# Side-chain swaps in an antibody against an ATP synthase subunit

The target was a Microgenomates group protein containing the N-terminal domain of the ATP synthase F1 delta/epsilon subunit. Its site spanned strands and adjoining loops, mixing hydrophobic and polar side chains.

Target sequence: MNMTDELLTVEISSPDKQIWHGTAESVSSENSAGVFDILPFHANFITIIEDKPIKIKTLDKTEEFKFANSILYVSLNKVLIYTL

Starting antibody Fv: VH: EVQLVQSGAEVKKPGSSVKVSCKASGGTLRRYLISWVRQAPGQGLEWMGGYVLLVEFENYAQKFQGRVTITADESTSTAYMELSSLRSEDTAVYYCARLDNNGYTGSTNEYELLAYWGQGTLVTVSS VL: DIQMTQSPSSLSASVGDRVTITCRASQSIMSALNWYQQKPGKAPKLLIYDASNLQSGVPSRFSGSGSGTDFTLTISSLQPEDFATYYCQQTADLHTTFGQGTKLEIK

This is the structural model for those sequences.
Amino acid sequence: MNMTDELLTVEISSPDKQIWHGTAESVSSENSAGVFDILPFHANFITIIEDKPIKIKTLDKTEEFKFANSILYVSLNKVLIYTL
Amino acid sequence: EVQLVQSGAEVKKPGSSVKVSCKASGGTLRRYLISWVRQAPGQGLEWMGGYVLLVEFENYAQKFQGRVTITADESTSTAYMELSSLRSEDTAVYYCARLDNNGYTGSTNEYELLAYWGQGTLVTVSS
Amino acid sequence: DIQMTQSPSSLSASVGDRVTITCRASQSIMSALNWYQQKPGKAPKLLIYDASNLQSGVPSRFSGSGSGTDFTLTISSLQPEDFATYYCQQTADLHTTFGQGTKLEIK
Repeated sequence: MNMTDELLTVEISSPDKQIWHGTAESVSSENSAGVFDILPFHANFITIIEDKPIKIKTLDKTEEFKFANSILYVSLNKVLIYTL
Repeated sequence: EVQLVQSGAEVKKPGSSVKVSCKASGGTLRRYLISWVRQAPGQGLEWMGGYVLLVEFENYAQKFQGRVTITADESTSTAYMELSSLRSEDTAVYYCARLDNNGYTGSTNEYELLAYWGQGTLVTVSS
Repeated sequence: DIQMTQSPSSLSASVGDRVTITCRASQSIMSALNWYQQKPGKAPKLLIYDASNLQSGVPSRFSGSGSGTDFTLTISSLQPEDFATYYCQQTADLHTTFGQGTKLEIK
């Protein structure tokens, strides 16, 4: 088993649509406590992100999104991001 | 430091609705997942749903989908759970809770979210 | 939904005993498991979060272990105030679920 088999799955959604979906090496952003990085095997985590970049580092490139308000949920190597 | 205080016990007839309130003191509800959990007499804990006011996130257990609505009023720091079409099987103690691990990044307890439960509200459904 | 099965359903033990309670998930939940204590007439109280982290204010005789599907709550030296029902909860899914509970009676 090698580390390239352990990627995050990431989904960004609004009530009406899926905004982005893919796999990633990491997801990074910032909450009221400061910056954070999500890597595979990250502990269960839920937070609010207000007007901060969300950076999704894939194997090929870094995707970046910014929303006024979103909820980010991490579990079982899945990162779910909900926004309005 | 955060306390969740719920409305008082209620007796309801089958087919009616109940709305239980949960007021937060010493904190805010806007940024937190507020959950509702019930416990029928002599039974275990049963999650009903959760709500985050800031993004209007709603998440309901399938069993209660269509009968439960969770809302909150930021100005009064109060969450509400409304359960409709009541049956005798809905007799239970209903708890609100703030259950999350939100925002903690390592070194400061100011951002550690603690589990806080309301005192419970007994709802009895009988003819 | 992820189903959580606790064992045993009830047990009796003496003050000073080491007590273990287990919880099994229907699929891997990594470490996303909490333990709660509930005394009659009271709301549940969080003891352990994320499988093994002791909540602030909880006595050090309580500990949690496990990962994947099998989890254990241990009380290293049982005290009279530990008479309660204990619940595990998976938080790996937004549709969180609880185990059915384990009632601990003190002899």

Numbering is sequential along each chain. Antibody residues carry a VH or VL label, and unlabelled residues belong to the target. All structures and binding effects here were predicted by a model, not measured in a lab. Each variant was built on, and compared with, the current lead, initially the starting antibody.

## VL p.Thr91Phe

VL Thr91 hydrogen-bonded to Asn44 and made backbone hydrogen bonds with Asn44 and Tyr73. Phenylalanine left predicted binding about the same and was not kept. Its ring rested against Asn44 while the backbone bonds survived, suggesting that the hydroxyl was dispensable.

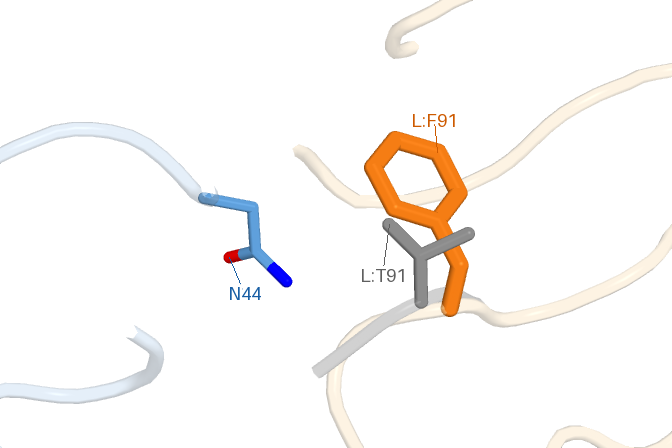
VL p.Thr91Phe beside Asn44, with the old side chain gray, the new one orange and target residues blue. Throughout, dashed lines are the polar contacts of just the one model drawn; the description keeps to bonds found in a majority of the models.

## VH p.Glu56Arg

VH Glu56, in CDR-H2, had no consistent contact with the target. The arginine variant was a better predicted binder and became the current lead. VH Arg56 lay against Leu84, and VH Val55 picked up Thr83, although VL Ala32 loosened from Asn44. Arginine's long aliphatic stem probably suited the leucine.

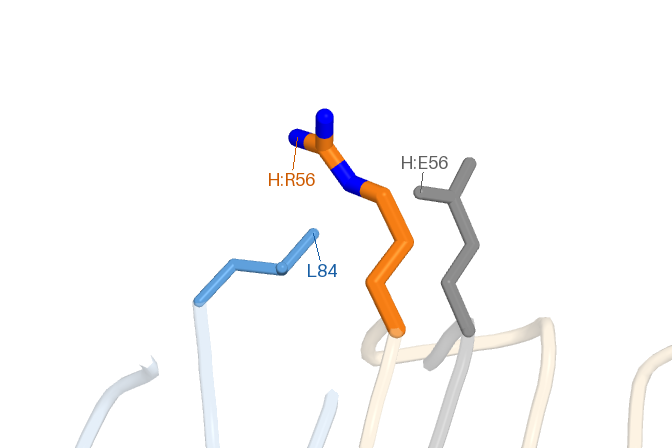
VH p.Glu56Arg near Leu84.

## VH p.Glu110Gly and VL p.Ala92Pro/p.Asp93Tyr

VH Glu110 grazed Phe45 and VL Asp93 grazed Tyr73, while VL Ala92 met Leu76 and made a backbone hydrogen bond with Ser75. The combination was computed to be unfavorable and was dropped. VL Tyr93 engaged Tyr73 and Leu80, but the Ser75 bond vanished and VL Leu94 left Tyr73. Proline may have distorted the loop, though no swap was tested alone.

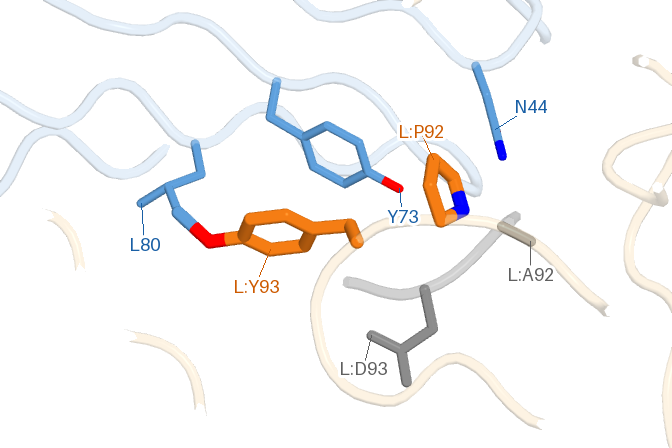
VL p.Ala92Pro/p.Asp93Tyr with Asn44, Tyr73 and Leu80, the old binder overlaid on the new pose.

## VH p.Arg31Tyr/p.Ser107Asp and VL p.Leu94Met

VH Arg31 leaned on Ile48 and formed a salt bridge with Glu50, VH Ser107 had no regular partner, and VL Leu94 touched Tyr73 and Leu80. Predicted binding hardly moved, so the current lead stayed. VH Tyr31 retained Ile48 without the salt bridge, VH Asp107 brushed Ser32, and VL Met94 retained only Tyr73. Opposing effects may have cancelled.

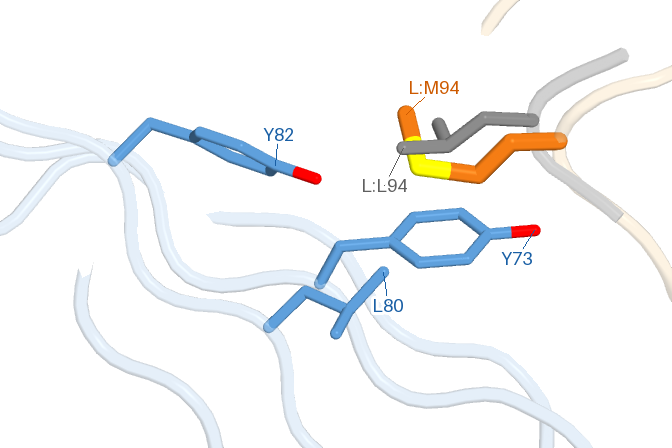
VL p.Leu94Met among Tyr73, Leu80 and Tyr82.

## VH p.Leu54Ser and VL p.Ser28Ala

VH Leu54 sat against Ile48 and Asn69, and VL Ser28 skimmed Leu76. This variant, a poorer predicted binder, was set aside. VH Ser54 scarcely reached either partner and VH Val55 lost Thr83, whereas VL Ala28 still skimmed Leu76. Losing leucine's hydrophobic bulk was the likelier cause.

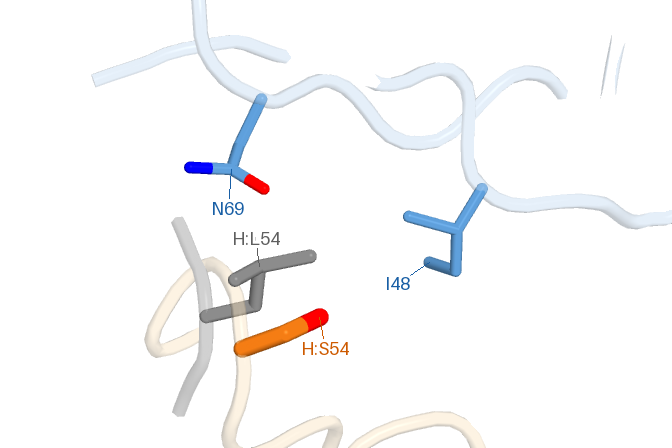
VH p.Leu54Ser beside Ile48 and Asn69.

## VH p.Val52Ile

VH Val52 rested on Ile71. Lengthening it to isoleucine was computed to be favorable, and the swap was carried forward. Ile71 remained its partner, while VH Val55 eased away from Asn69. The extra carbon may have filled the space beside Ile71 more snugly.

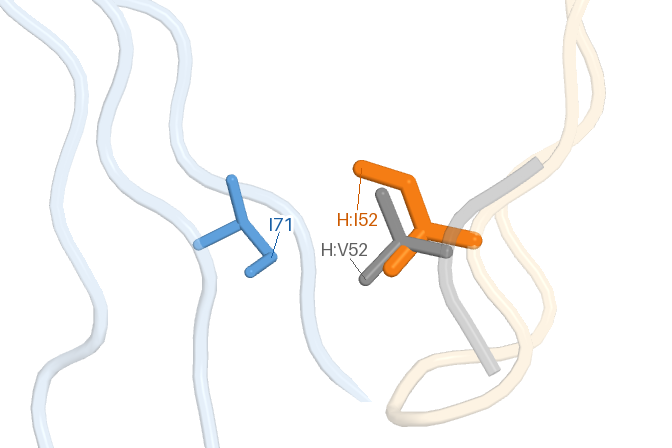
VH p.Val52Ile next to Ile71.

## VH p.Gly103Asn and VL p.Thr91Val

VH Gly103 lay just within reach of Ile46, and VL Thr91 made backbone hydrogen bonds with Asn44 and Tyr73. The pair was computed to be neutral and was not adopted. VH Asn103 only brushed Ile46 and Thr47. VL Val91 preserved the bonds, again suggesting that this side chain mattered little.

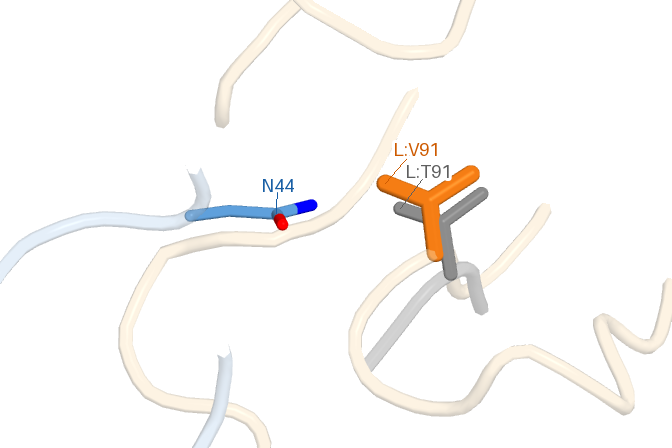
VL p.Thr91Val beside Asn44.

## VH p.Leu53Gln/p.Gly103Met/p.Tyr104Glu

VH Leu53 had no lasting contact, VH Gly103 grazed Ile46, and VH Tyr104 lay against that same isoleucine. The result was a better predicted binder, which took over as the current lead.

VH Gln53 still had no partner, but CDR-H3 engaged much more widely. VH Met103 nestled against Ile46, Ile48 and Ile71 and made backbone hydrogen bonds with Thr47 and Ile48. Main-chain bonds joined VH Glu104 to Ser32 and VH Ser107 to Ile46, while VH Thr105 reached Asn31 and Ala33. Flexible, nonpolar methionine plausibly suited the isoleucine cluster and helped the loop pair with the target's backbone, but the swaps share the credit.

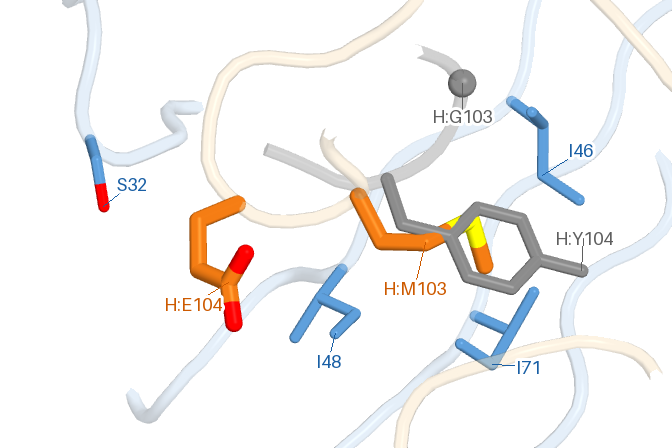
VH p.Gly103Met/p.Tyr104Glu with Ser32, Ile46, Ile48 and Ile71, the old binder overlaid on the new pose.

## VH p.Leu99Thr and VL p.Ala32Val

VH Leu99 made no regular target contact, and VL Ala32 only skimmed Asn44. Together the swaps were computed to be favorable, and both entered the current lead. VH Thr99 remained without a partner and VL Val32 still skimmed Asn44, so the contacts did not explain the gain.

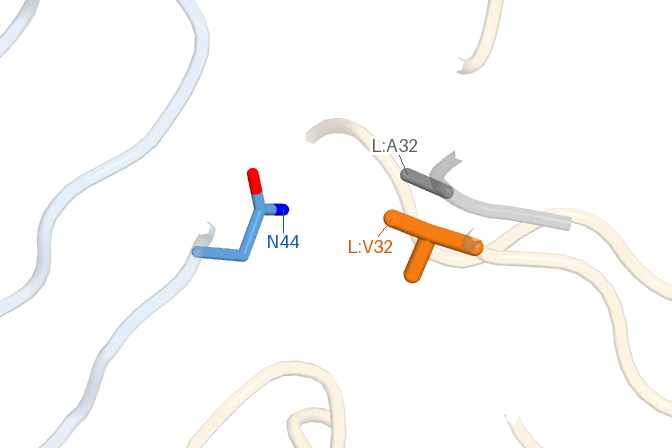
VL p.Ala32Val near Asn44.

## VH p.Arg56Gly

VH Arg56 now lay against both Pro15 and Leu84. Glycine gave a far poorer predicted binder and was rejected. It hardly reached either residue, and VL Ala92 lost a backbone bond with Asn44. The long side chain had probably secured this edge of the interface.

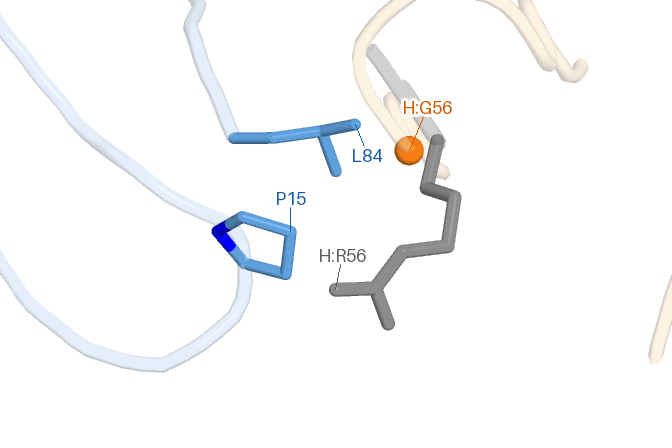
VH p.Arg56Gly with Pro15 and Leu84.

## VH p.Arg56Glu

This swap returned VH Arg56, the partner of Pro15 and Leu84, to its original identity. It was computed to be unfavorable, though less so than glycine, and arginine stayed. Glutamate held Leu84 but missed Pro15, and the VL Ala92 bond with Asn44 again disappeared. The series suggested that reach mattered, though charge might also have contributed.

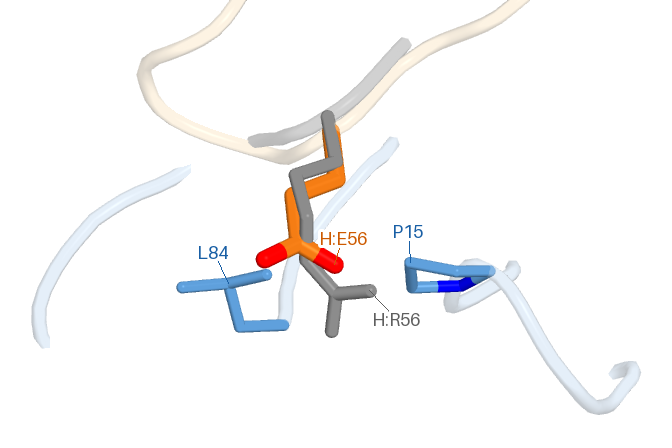
VH p.Arg56Glu with Pro15 and Leu84.

## VH p.Tyr111Val

VH Tyr111 sat against Ile46 and Tyr73. With valine, predicted binding was essentially unchanged, as was the current lead. VH Val111 kept both partners and added Asn44 and Phe45, while VL Ala92 lost its Asn44 bond. A smaller hydrophobic group apparently sufficed.

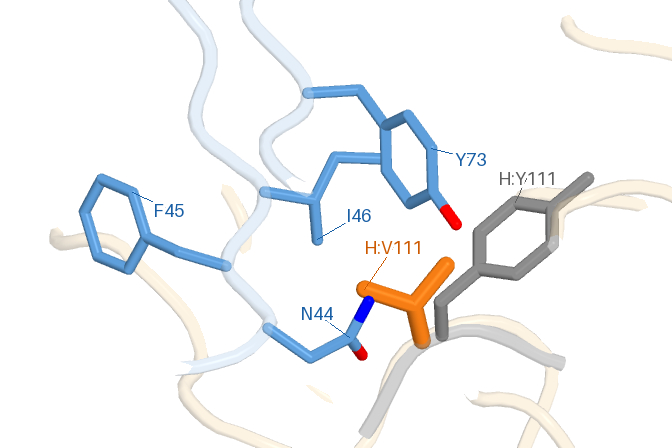
VH p.Tyr111Val among Asn44, Phe45, Ile46 and Tyr73.

## VH p.Ser107Tyr

VH Ser107 paired its main chain with that of Ile46. The tyrosine variant was a poorer predicted binder and went no further. That bond persisted, and VH Glu104 even drew away from the like-charged Glu50, so the contacts offered no clear explanation. Because the smaller aspartate had appeared tolerated in an earlier combination, bulk may have been the problem.

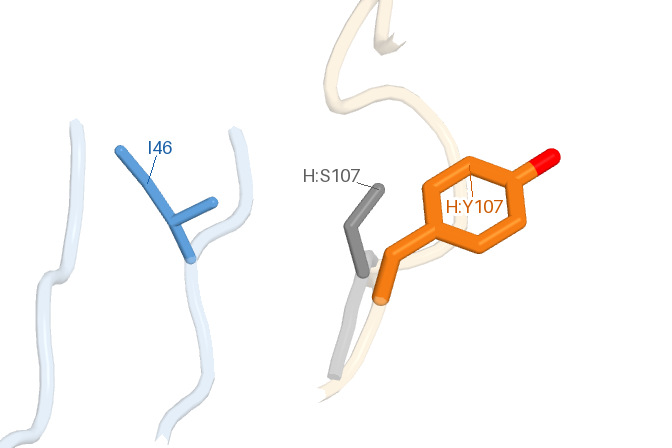
VH p.Ser107Tyr beside Ile46.

## VH p.Arg31Lys

VH Arg31 still covered Ile48 and paired with Glu50. Lysine was computed to be about equivalent and was not taken up. It reproduced both interactions, as might be expected from another long, positively charged side chain.

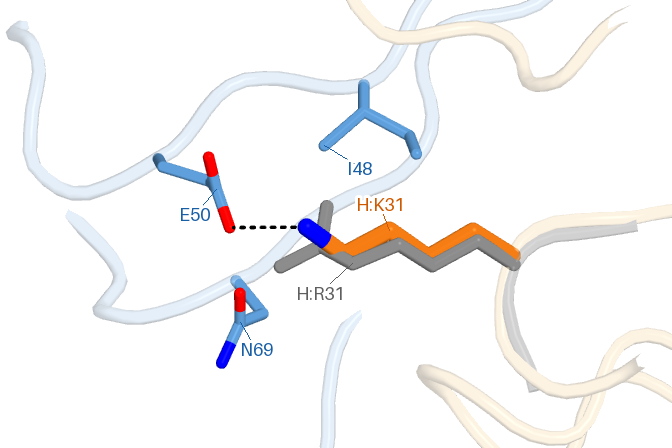
VH p.Arg31Lys with Ile48, Glu50 and Asn69.

## VH p.Arg31Gly

Here VH Arg31, with its Ile48 and Glu50 contacts, gave way to glycine. The swap was computed to be strongly unfavorable and was discarded. The salt bridge disappeared, Ile48 was only grazed, and CDR-H2 contacts shifted, with VH Val55 leaving Ser70 and Tyr82. Since the tyrosine-containing variant had held up without the bridge, covering Ile48 may have mattered more than charge.

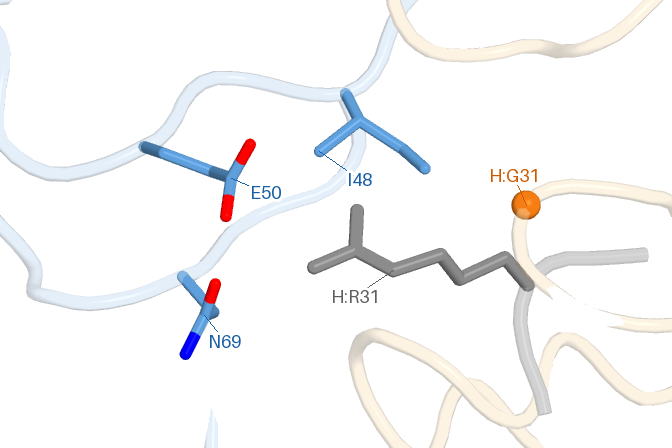
VH p.Arg31Gly with Ile48, Glu50 and Asn69.

## VH p.Leu54Met/p.Val55Glu and VL p.Asp93His

VH Leu54 contacted Ile48, Asn69 and Ile71, while VH Val55 sat among Asn69, Ser70, Ile71, Tyr82 and Thr83. VL Asp93 lightly touched Asn44, Tyr73, Ser75 and Leu76. This much poorer predicted binder was not retained. The model could not place it reliably, leaving its contacts unknown. Burying a charge in valine's snug position was a plausible cause, but was not tested separately.

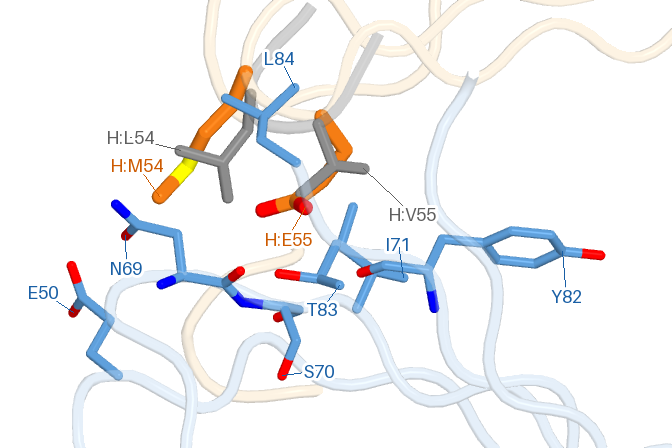
VH p.Leu54Met/p.Val55Glu near Asn69, Ser70, Ile71 and Tyr82, the variant overlaid on the earlier design's pose.

## VH p.Glu104Tyr/p.Asn109Thr

VH Glu104 made backbone hydrogen bonds with Ser32 while lying close to Glu50, and VH Asn109 bonded to the backbone of Asn44 through both its main chain and its side chain. Swapping both was computed to be unfavorable, so the current lead stood. VH Tyr104 merely leaned on Ser32, and VH Thr109 lost its hold. The missing bonds probably outweighed any relief from charge repulsion.

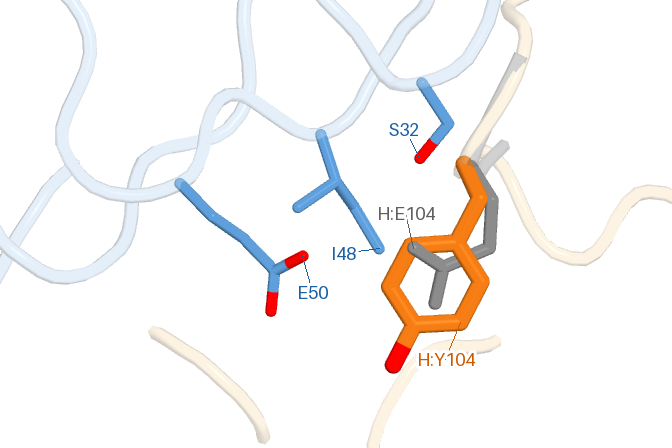
VH p.Glu104Tyr with Ser32, Ile48 and Glu50.

## VH p.Asn109Asp

This time VH Asn109, hydrogen-bonded to Asn44, was replaced alone. Aspartate made a poorer predicted binder and was not kept. Like threonine, it had no persistent target contact. Asparagine's amide can donate a hydrogen bond to a backbone carbonyl, which the similarly shaped carboxylate cannot, and that likely explained the loss.

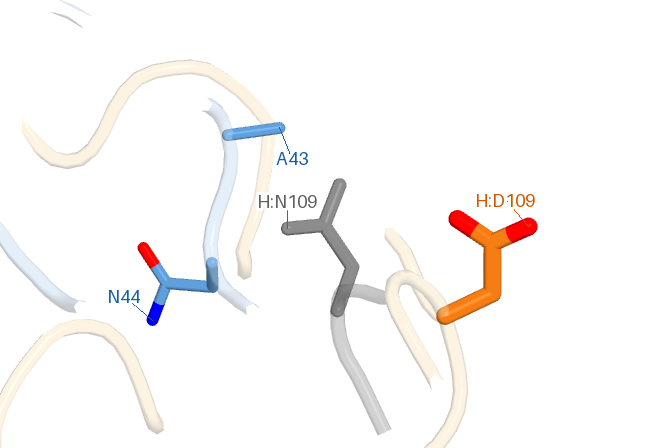
VH p.Asn109Asp near Ala43 and Asn44.

## The final design and what the target wants

The best design carried VH p.Val52Ile/p.Leu53Gln/p.Glu56Arg/p.Leu99Thr/p.Gly103Met/p.Tyr104Glu and VL p.Ala32Val. It was a far better predicted binder than the start, with a confidently modelled interface.

Final sequence: VH: EVQLVQSGAEVKKPGSSVKVSCKASGGTLRRYLISWVRQAPGQGLEWMGGYIQLVRFENYAQKFQGRVTITADESTSTAYMELSSLRSEDTAVYYCARTDNNMETGSTNEYELLAYWGQGTLVTVSS VL: DIQMTQSPSSLSASVGDRVTITCRASQSIMSVLNWYQQKPGKAPKLLIYDASNLQSGVPSRFSGSGSGTDFTLTISSLQPEDFATYYCQQTADLHTTFGQGTKLEIK

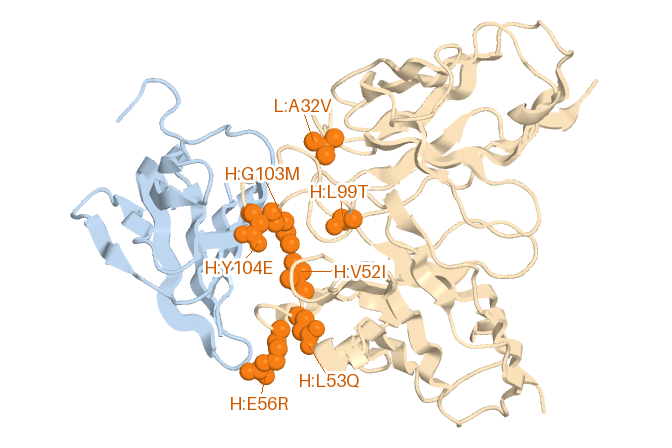
The final complex, target pale blue and binder pale orange, with side chains that differ from the start as orange spheres.

The predictions favored hydrophobic cover over Ile46, Ile48, Ile71 and Tyr82, supplied by isoleucine at VH 52, leucine at VH 54, valine at VH 55, phenylalanine at VH 57 and methionine at VH 103. They also favored long side chains at the edges: arginine at VH 56 to reach Pro15 and Leu84, and arginine or lysine at VH 31 to span Ile48 and Glu50.

In CDR-H3, the preferred designs bonded to the target's backbone at Ser32, Asn44, Ile46 and Ile48, with glutamate at VH 104, a small residue at VH 107 and asparagine's amide at VH 109. VL 91 and VH 111 accepted other nonpolar side chains.

The predictions argued against glycine at VH 31 or VH 56, glutamate at VH 56, tyrosine at VH 107 and aspartate at VH 109. Less certainly, because these swaps came in combinations, they also disfavored serine at VH 54, a negative charge at VH 55 and proline at VL 92.